Side-chain swaps in a minibinder against a VRR-NUC domain-containing protein

Target sequence: MANPYSKYLKGEDKMQRAIINYLELQYPEAVFTHPMNEGKRTPFEQYKMKYLGTKPGIPDLLIFTPNANFSGLALELKYKYNKPTERQQKWLKWLENCNWAAIWSNNLEQCIETIDKYFKNELKITTQK

Starting binder sequence: MMTVEEEAKKYIKAIKFVLKKGKIKKSAEPLLFFAKFTLQDVKDPKIRKNLERLIKELEKKIQ

Predicted complex (target, then binder):
């Protein structure tokens, strides 16, 4: 397969790295974080994690740069048939209540399209099932 | 790979943008939450001071 995205369809880690690389190249002014790369947590964040569960379930990608309609974009990345856990859904709902676009996907091209639509102010929020 | 100082500069930009918009309340809580997380690892005194000031300013607007 000669598709430039073929290597990104293997493993959740490779999918995440492809999206991060895309953000860095296409949207260099964007503020984002990949919480799994954060090595330290403050006592305040640990305190909040206690109230939300023993593990955070923080979305895999957080884009803090606002657009015209949302204060941020959260993407929970899944590989193949995996779906968000209950804790991950609680984080997505919290972000939605904070006027964030909060979405999960197992499709790399969908993730990239979502990011593009977000920065073009074209992203529409629908209920996901 | 992004350094903590590079990430902090992006939070500085994002907080400045949010402060200009005027609608700040709950929508800014996630930005504030994670900006504080990053602040603790920032070593450059200029960047740390600037980010700390902006975080405090944003906290006032939320409260």
């Amino acid at each position: 397969m000669a598709n430039p995205y073929s290597k990104y369809l293997k493993g959740e880690d490779k999918m995440q790295r492809a999206i991060i690389n895309y953000l860095e190249l296409q949207y260099p002014e964007a503020v984002f974080t990949h919480p799994m790369n954060e090595g330290k947590r403050t006592p305040f964040e640990q305190y909040k994690m206690k109230y939300l569960g023993t593990k955070p379930g923080i979305p895999d990608l957080l884009i803090f740069t606002p657009n015209a309609n949302f204060s941020g974009l959260a993407l929970e990345l899944k590989y193949k048939y995996n779906k968000p856990t209950e804790r991950q859904q609680k984080w997505l709902k919290w972000l939605e209540n904070c006027n964030w676009a909060a979405i999960w996907s197992n499709n790399l091209e969908q993730c990239i399209e979502t990011i593009d639509k977000y920065f073009k102010n074209e992203l529409k929020i629908t209920t996901q099932k | 790979m992004m350094t903590v100082e590079e990430e902090a500069k992006k939070y500085i930009k994002a907080i400045k943008f949010v402060l200009k918009k005027g609608k700040i309340k709950k929508s800014a809580e996630p930005l504030l939450f994670f900006a504080k997380f990053t602040l603790q690892d920032v070593k450059d005194p200029k960047i740390r001071k600037n980010l700390e000031r902006l975080i405090k300013e944003l906290e006032k607007k939320i409260q």

The target is a VRR-NUC domain-containing protein, and the 63-residue binder meets it with two helices at a largely hydrophobic site. From binder helix 1, Glu7 hydrogen-bonds to target Thr33, Tyr11 rests on target Phe64, and Phe17 lies against target Pro66. Helix 2 covers target Ile58, Leu62, Phe64, Trp91, Trp94, Leu95, Cys98 and Trp100. All structures and binding effects described here come from computation rather than experiment. Each candidate is made from the baseline, the best design so far, which is initially the starting binder.

1. After Lys10Gln and Leu31Pro, the binder is predicted to show a loss in affinity relative to the baseline. Binder Lys10 only grazes target Val31 and Phe32, whereas binder Leu31 sits against target Phe64. The candidate has no reliable pose, so its contacts are unknown. Proline lacks a backbone amide hydrogen and may distort helix 2.

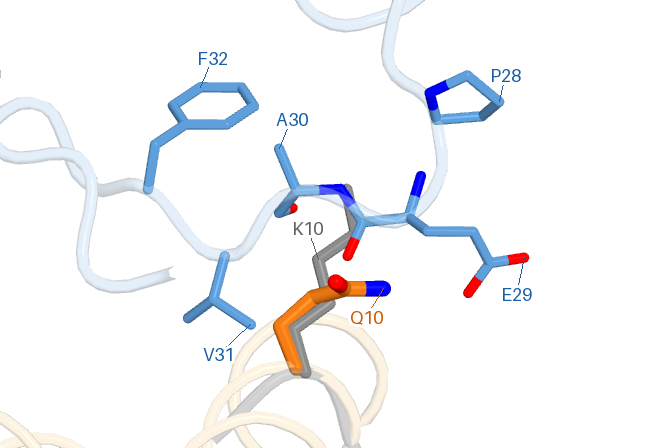
Lys10Gln is overlaid on the baseline pose near target Val31 and Phe32, with the old side chain gray, the new one orange and target residues blue. Here and below, any dashes link polar atoms that lie close in one sampled model; the discussion ignores those that don't recur across predictions.

2. The binder bearing Tyr11Ile and Phe33Asp is expected to engage the target less tightly than the baseline does. The swaps remove the aromatic rings that meet target Phe64 and Trp91, respectively, and no dependable binding mode emerges. A carboxylate is plausibly a poor partner for the tryptophan, although either swap could be responsible.

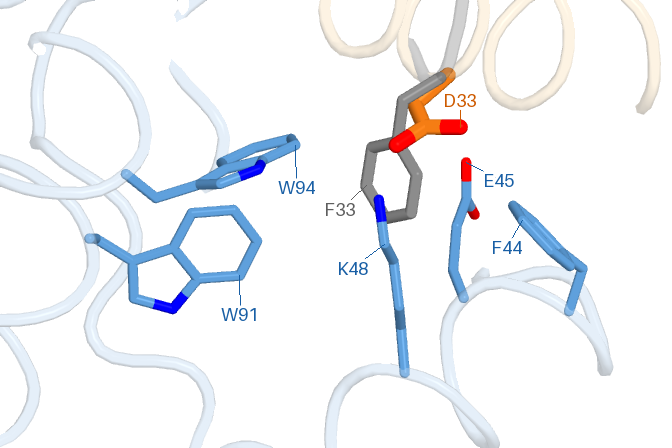
Phe33Asp is overlaid on the baseline pose near target Trp91 and Trp94.

3. Once Phe17Glu and Phe37Asp are made, the binder is predicted to grip the target more loosely than the baseline does. Binder Phe17 covers target Pro66, and binder Phe37 brushes target Glu45. Acids beside a nonpolar ring and another acid may be unfavorable, but the candidate's placement is too uncertain to confirm this.

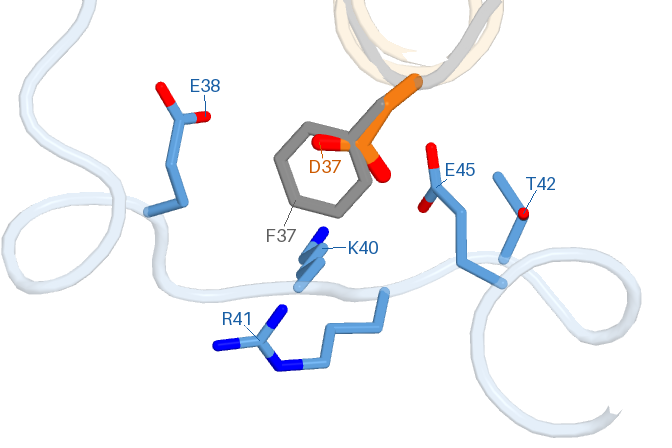
Phe37Asp is overlaid on the baseline pose near target Lys40, Arg41 and Glu45.

4. Modeling suggests that, upon Glu7Arg, Lys26Tyr and Glu29Arg, the binder loses affinity for the target. In the baseline binder, Glu7 hydrogen-bonds to target Thr33, Lys26 lies on target Cys98, and Glu29 skims target Trp94 and Cys98. The candidate cannot be placed with confidence, and the charge reversals cannot be separated from the added bulk of tyrosine.

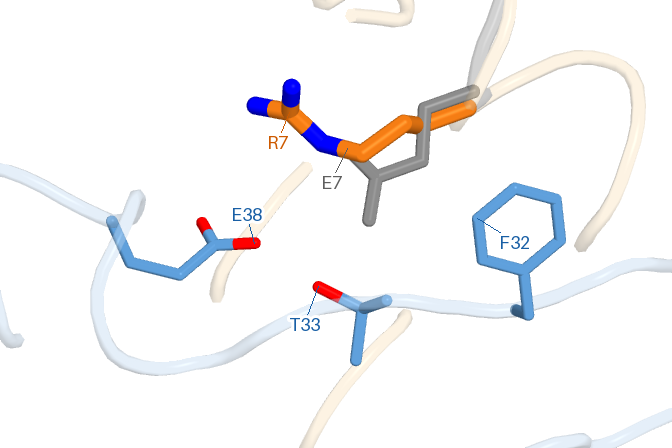
Glu7Arg is overlaid on the baseline pose near target Phe32, Thr33 and Glu38.

5. After Glu7Leu, Phe34Ile and Phe37Gln, the binder shows approximate parity with the baseline in predicted affinity. Binder Leu7 cannot keep the hydrogen bond to target Thr33, and binder Gln37 gives up a marginal contact with target Glu45. Binder Ile34 retains target Ile58 while exchanging target Leu62 for Trp91, suggesting that another hydrophobic residue can serve here. The starting binder remains the baseline.

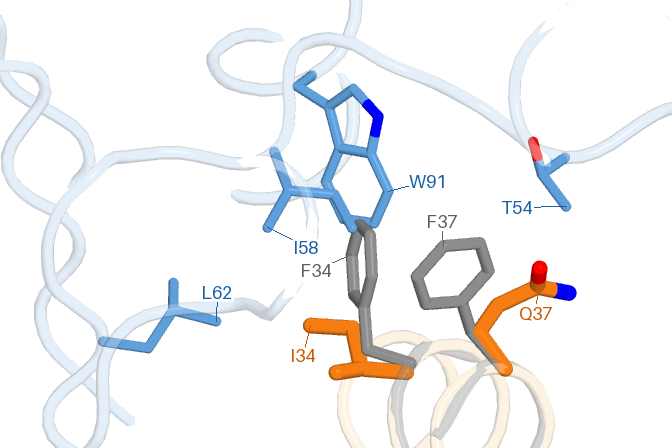
Phe34Ile and Phe37Gln appear near target Ile58, Leu62 and Trp91, with the old binder overlaid on the new pose.

6. The binder bearing Lys10Gln and Ile24Asp is predicted to engage the target far more tightly than the baseline does. Where lysine made only glancing contact, binder Gln10 settles against target Val31, Phe32 and Thr33 and hydrogen-bonds to the backbone of that phenylalanine. An amide suits exposed backbone because it can both donate and accept hydrogen bonds. Elsewhere, binder Met2 and Glu7 gain packing against target Thr33, and binder Asp41 forms a salt bridge with target Arg41. Binder position 24 has no lasting contact before or after, so Gln10 is the likelier contributor, though it is not tested alone. Both swaps are carried forward.

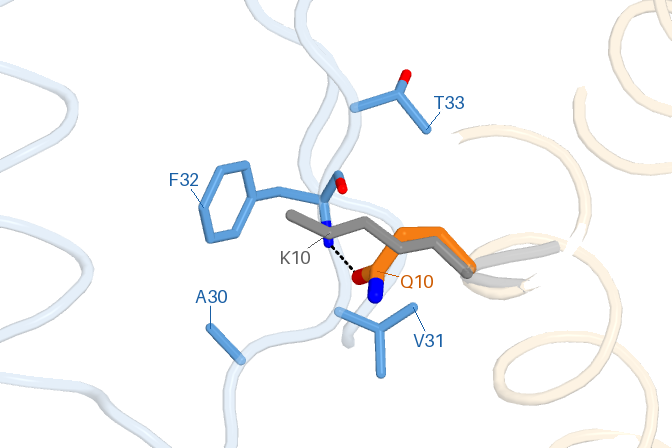
Lys10Gln appears beside target Val31, Phe32 and Thr33, with the old binder overlaid on the new pose.

7. Once Thr3Ser, Ser27Gly and Phe37Glu are made, the binder is expected to grip the target more tightly than the baseline does. Binder position 27 trades a hydrogen bond to target Ser71 for a backbone hydrogen bond to target Trp100, perhaps because glycine allows a closer approach. Binder Asp24 also gains a hydrogen bond to target Asn99. Binder Phe37, which in this baseline lies against target Arg41 and Lys55, gives way to a glutamate that just reaches target Thr54 and Lys55; its charge may suit these basic surroundings. Binder position 3 stays out of steady contact. All three swaps enter the baseline.

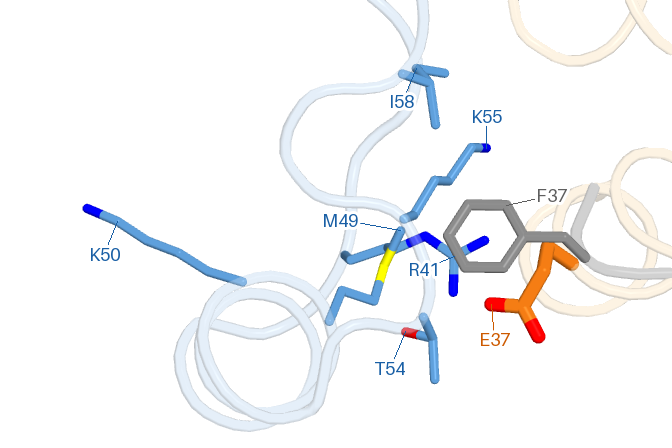
Phe37Glu is shown with target Arg41, Thr54 and Lys55.

8. Modeling suggests that, upon Glu7Leu and Phe17Met, the binder loses affinity for the target. Binder Leu7 still meets target Thr33, while binder Met17 keeps target Pro66 and adds target Val31 and Thr65. Binder Lys21 also reaches that proline. However, binder Gln10 and Phe34 lose their packing against target Phe32 and Trp94, respectively, and binder Asp24 loses its bond to target Asn99. These distant losses may outweigh the local gains.

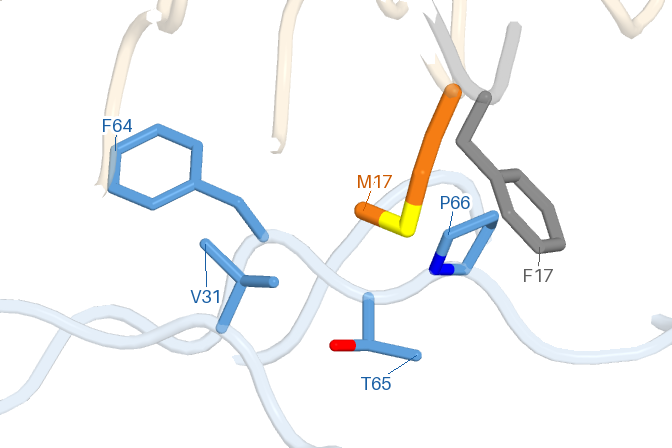
Phe17Met is shown with target Val31, Thr65 and Pro66.

9. After Lys13Arg and Phe34Met, the binder's computed affinity is about level with that of the baseline. Binder Arg13 rests on target Val31 as lysine does. Binder Met34 keeps target Ile58, Leu62 and Phe64 but not the phenylalanine's reach to target Trp91 and Trp94. Binder Gln10 loses packing against target Phe32, while binder Tyr11 gains a possibly compensating hydrogen bond to target Thr33. Neither swap is kept.

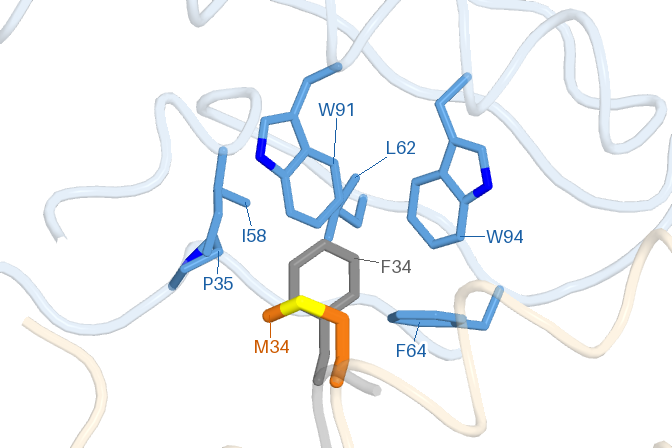
Phe34Met is shown among target Ile58, Leu62, Phe64, Trp91 and Trp94.

10. The binder bearing Met1Val, Tyr11Phe and Lys26Gln is predicted to engage the target far less tightly than the baseline does. Binder position 1 leaves target Met36 for a backbone hydrogen bond to target Glu24. Binder Phe11, lacking the hydroxyl, keeps target Phe64 but shifts from target Thr33 to Val31, and binder Met2 also loses that threonine. Binder Gln26 still meets target Cys98, though without a positive charge. Loosened packing around target Thr33 is one possible cause, and the lost charge is another.

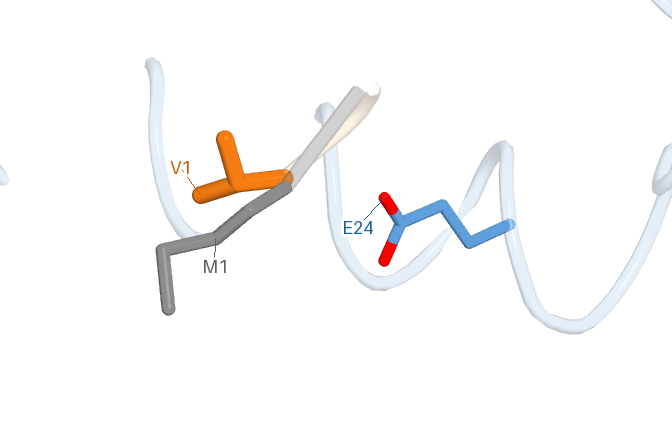
Met1Val appears beside target Glu24, with the old binder overlaid on the new pose.

11. Once Asp24Leu and Pro30Val are made, the binder is expected to grip the target far more loosely than the baseline does. Binder Asp24 hydrogen-bonds to target Ser71 and Asn99, which a leucine side chain cannot do. Binder Pro30 nestles among target Trp94, Leu95, Cys98 and Trp100, where branched valine may fit less well than the compact ring. No trustworthy pose is available to distinguish these explanations.

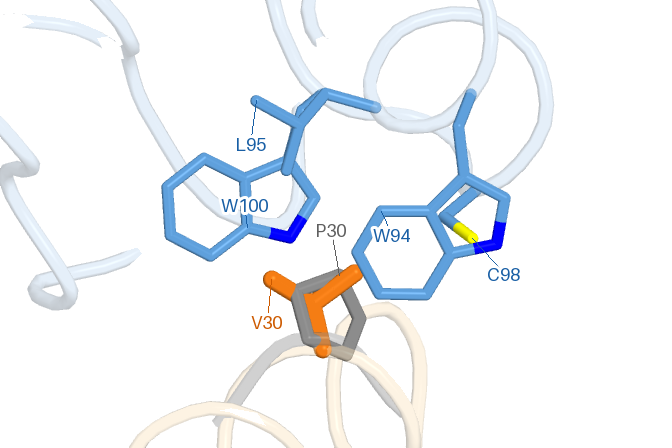
Pro30Val is overlaid on the baseline pose among target Trp94, Leu95, Cys98 and Trp100.

12. Modeling suggests that, upon Met2Phe, Lys26Asp and Gly27Ser, the binder loses a great deal of affinity. In the baseline binder, Met2 lies along target Thr33 and His34, Lys26 meets target Cys98, and Gly27 makes its backbone bond to target Trp100. The new contacts are unresolved. Serine at binder position 27 supports a defined pose in earlier designs, so suspicion falls more on the rigid ring at 2 or the short acid at 26.

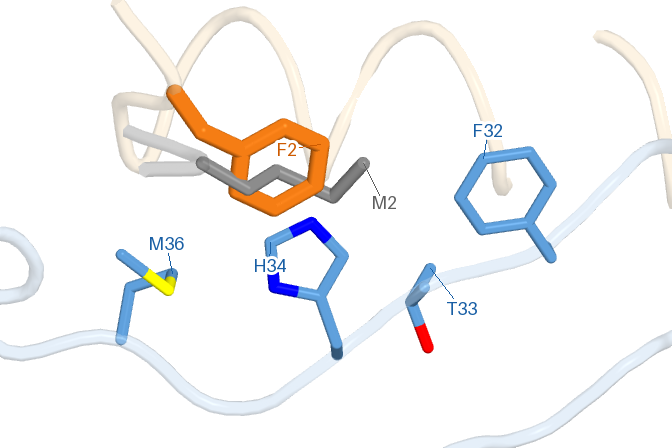
Met2Phe is overlaid on the baseline pose near target Thr33, His34 and Met36.

13. After Lys26Glu and Phe34Ile, the binder shows a large loss in predicted affinity relative to the baseline. Binder Lys26 contacts target Cys98, and binder Phe34 spans target Ile58, Leu62, Phe64, Trp91 and Trp94; the candidate has no credible pose for comparison. Because Phe34Ile is tolerated in candidate 5, the charge reversal is the likelier cause, although that earlier result comes from a different background.

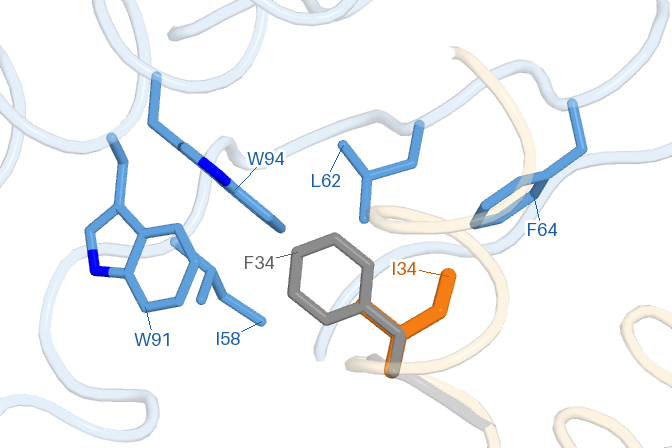
Phe34Ile is overlaid on the baseline pose among target Ile58, Leu62, Phe64, Trp91 and Trp94.

14. The binder bearing Phe17Leu, Lys23Asn and Glu29Gln is predicted to engage the target more tightly than the baseline does. The smaller binder Leu17 leaves target Pro66 and only brushes target Val31 and Thr65, while binder Lys21 takes up the proline contact. Binder position 23 still has no steady partner, and position 29 still skims target Trp94 and Cys98. Binder Asp24 loses its bond to target Asn99, and binder Phe34 its packing against target Trp94. The contacts do not readily explain the gain. All three swaps are carried forward.

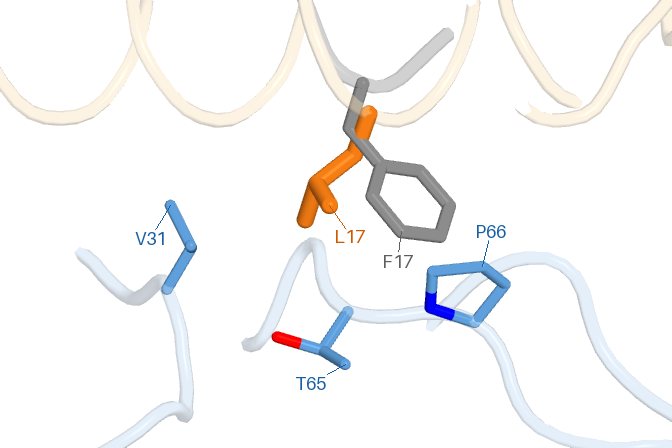
Phe17Leu is shown with target Val31, Thr65 and Pro66.

15. Once Thr38Ala and Gln40Pro are made, the binder is expected to grip the target about as tightly as the baseline does. Binder Ala38 forfeits the threonine's hydrogen bond to target Lys55, and binder Lys21 slips off target Pro66, suggesting that neither contact is essential. Binder position 40, in helix 2, has no persistent contact with either side chain. The baseline is unchanged.

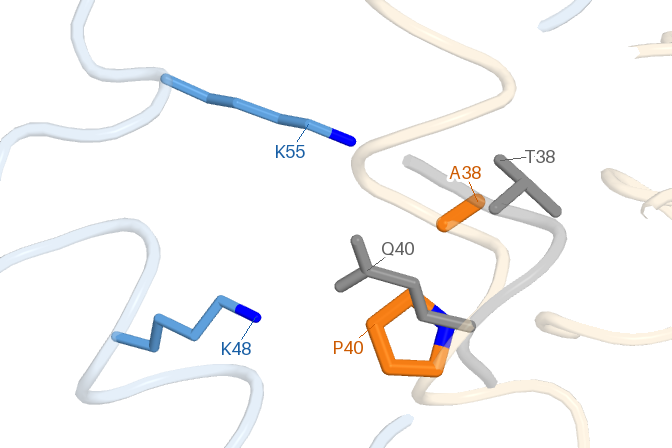
Thr38Ala and Gln40Pro are shown with target Lys48 and Lys55.

16. Modeling suggests that, upon Ala14Asp, Lys21Asn and Pro30Trp, the binder's affinity falls sharply. In the baseline binder, Ala14 faces target Phe64, Lys21 meets target Pro66, and Pro30 sits among target Trp94, Leu95, Cys98 and Trp100. A charge against the phenylalanine or a bulky indole in place of the proline could each disrupt packing, but the candidate's pose is too uncertain to tell.

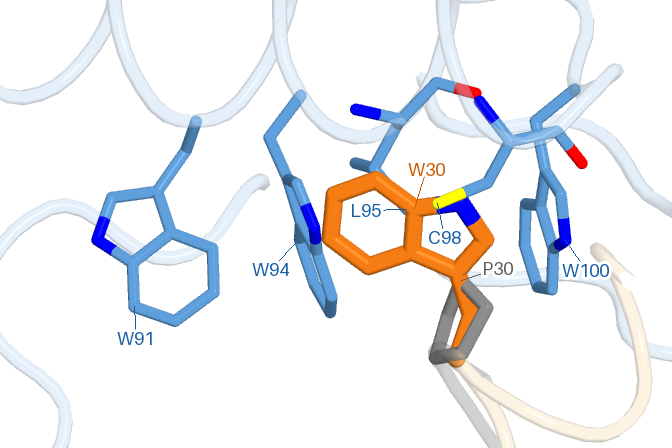
Pro30Trp is overlaid on the baseline pose near target Trp94, Leu95, Cys98 and Trp100.

The best design overall is candidate 14, which carries Thr3Ser, Lys10Gln, Phe17Leu, Lys23Asn, Ile24Asp, Ser27Gly, Glu29Gln and Phe37Glu. Its interface is modeled with confidence, and it is predicted to bind far better than the starting binder.

Final binder sequence: MMSVEEEAKQYIKAIKLVLKKGNDKKGAQPLLFFAKETLQDVKDPKIRKNLERLIKELEKKIQ

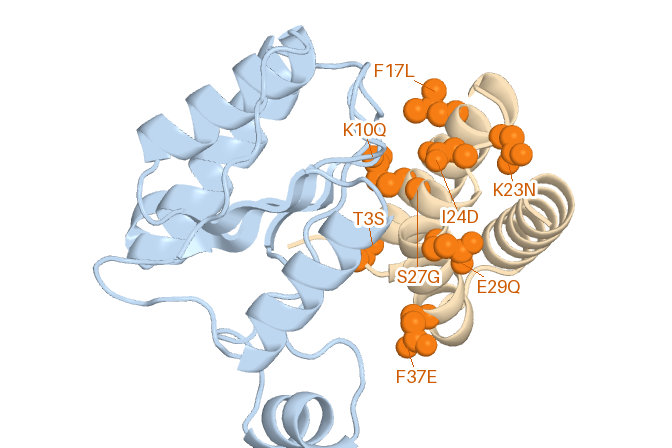
The final complex is shown with the target pale blue, the binder pale orange and the side chains that differ from the start as orange spheres.

The predictions favor a hydrophobic center bordered by hydrogen bonds. On binder helix 2, this means compact Pro30 against target Trp94 and Trp100, aromatic Phe33 against target Trp91, and a sizable nonpolar residue at position 34 over target Ile58, where isoleucine and methionine each appear tolerable in one setting. Binder Tyr11, Ala14 and Leu31 supply nonpolar surface around target Phe64. At the edges, the favored binder has Gln10 bonding to the backbone of target Phe32, Asp24 to target Ser71, and Gly27 to target Trp100. It also keeps flexible Met2 beside target Thr33 and Lys26 beside target Cys98; every candidate replacing that lysine has lower predicted affinity. The predictions disfavor designs with acids at binder positions 14, 17, 26 or 33, branched or bulky residues at 30, or proline at 31. Because every swap is made alongside others, these preferences remain inferences from combinations.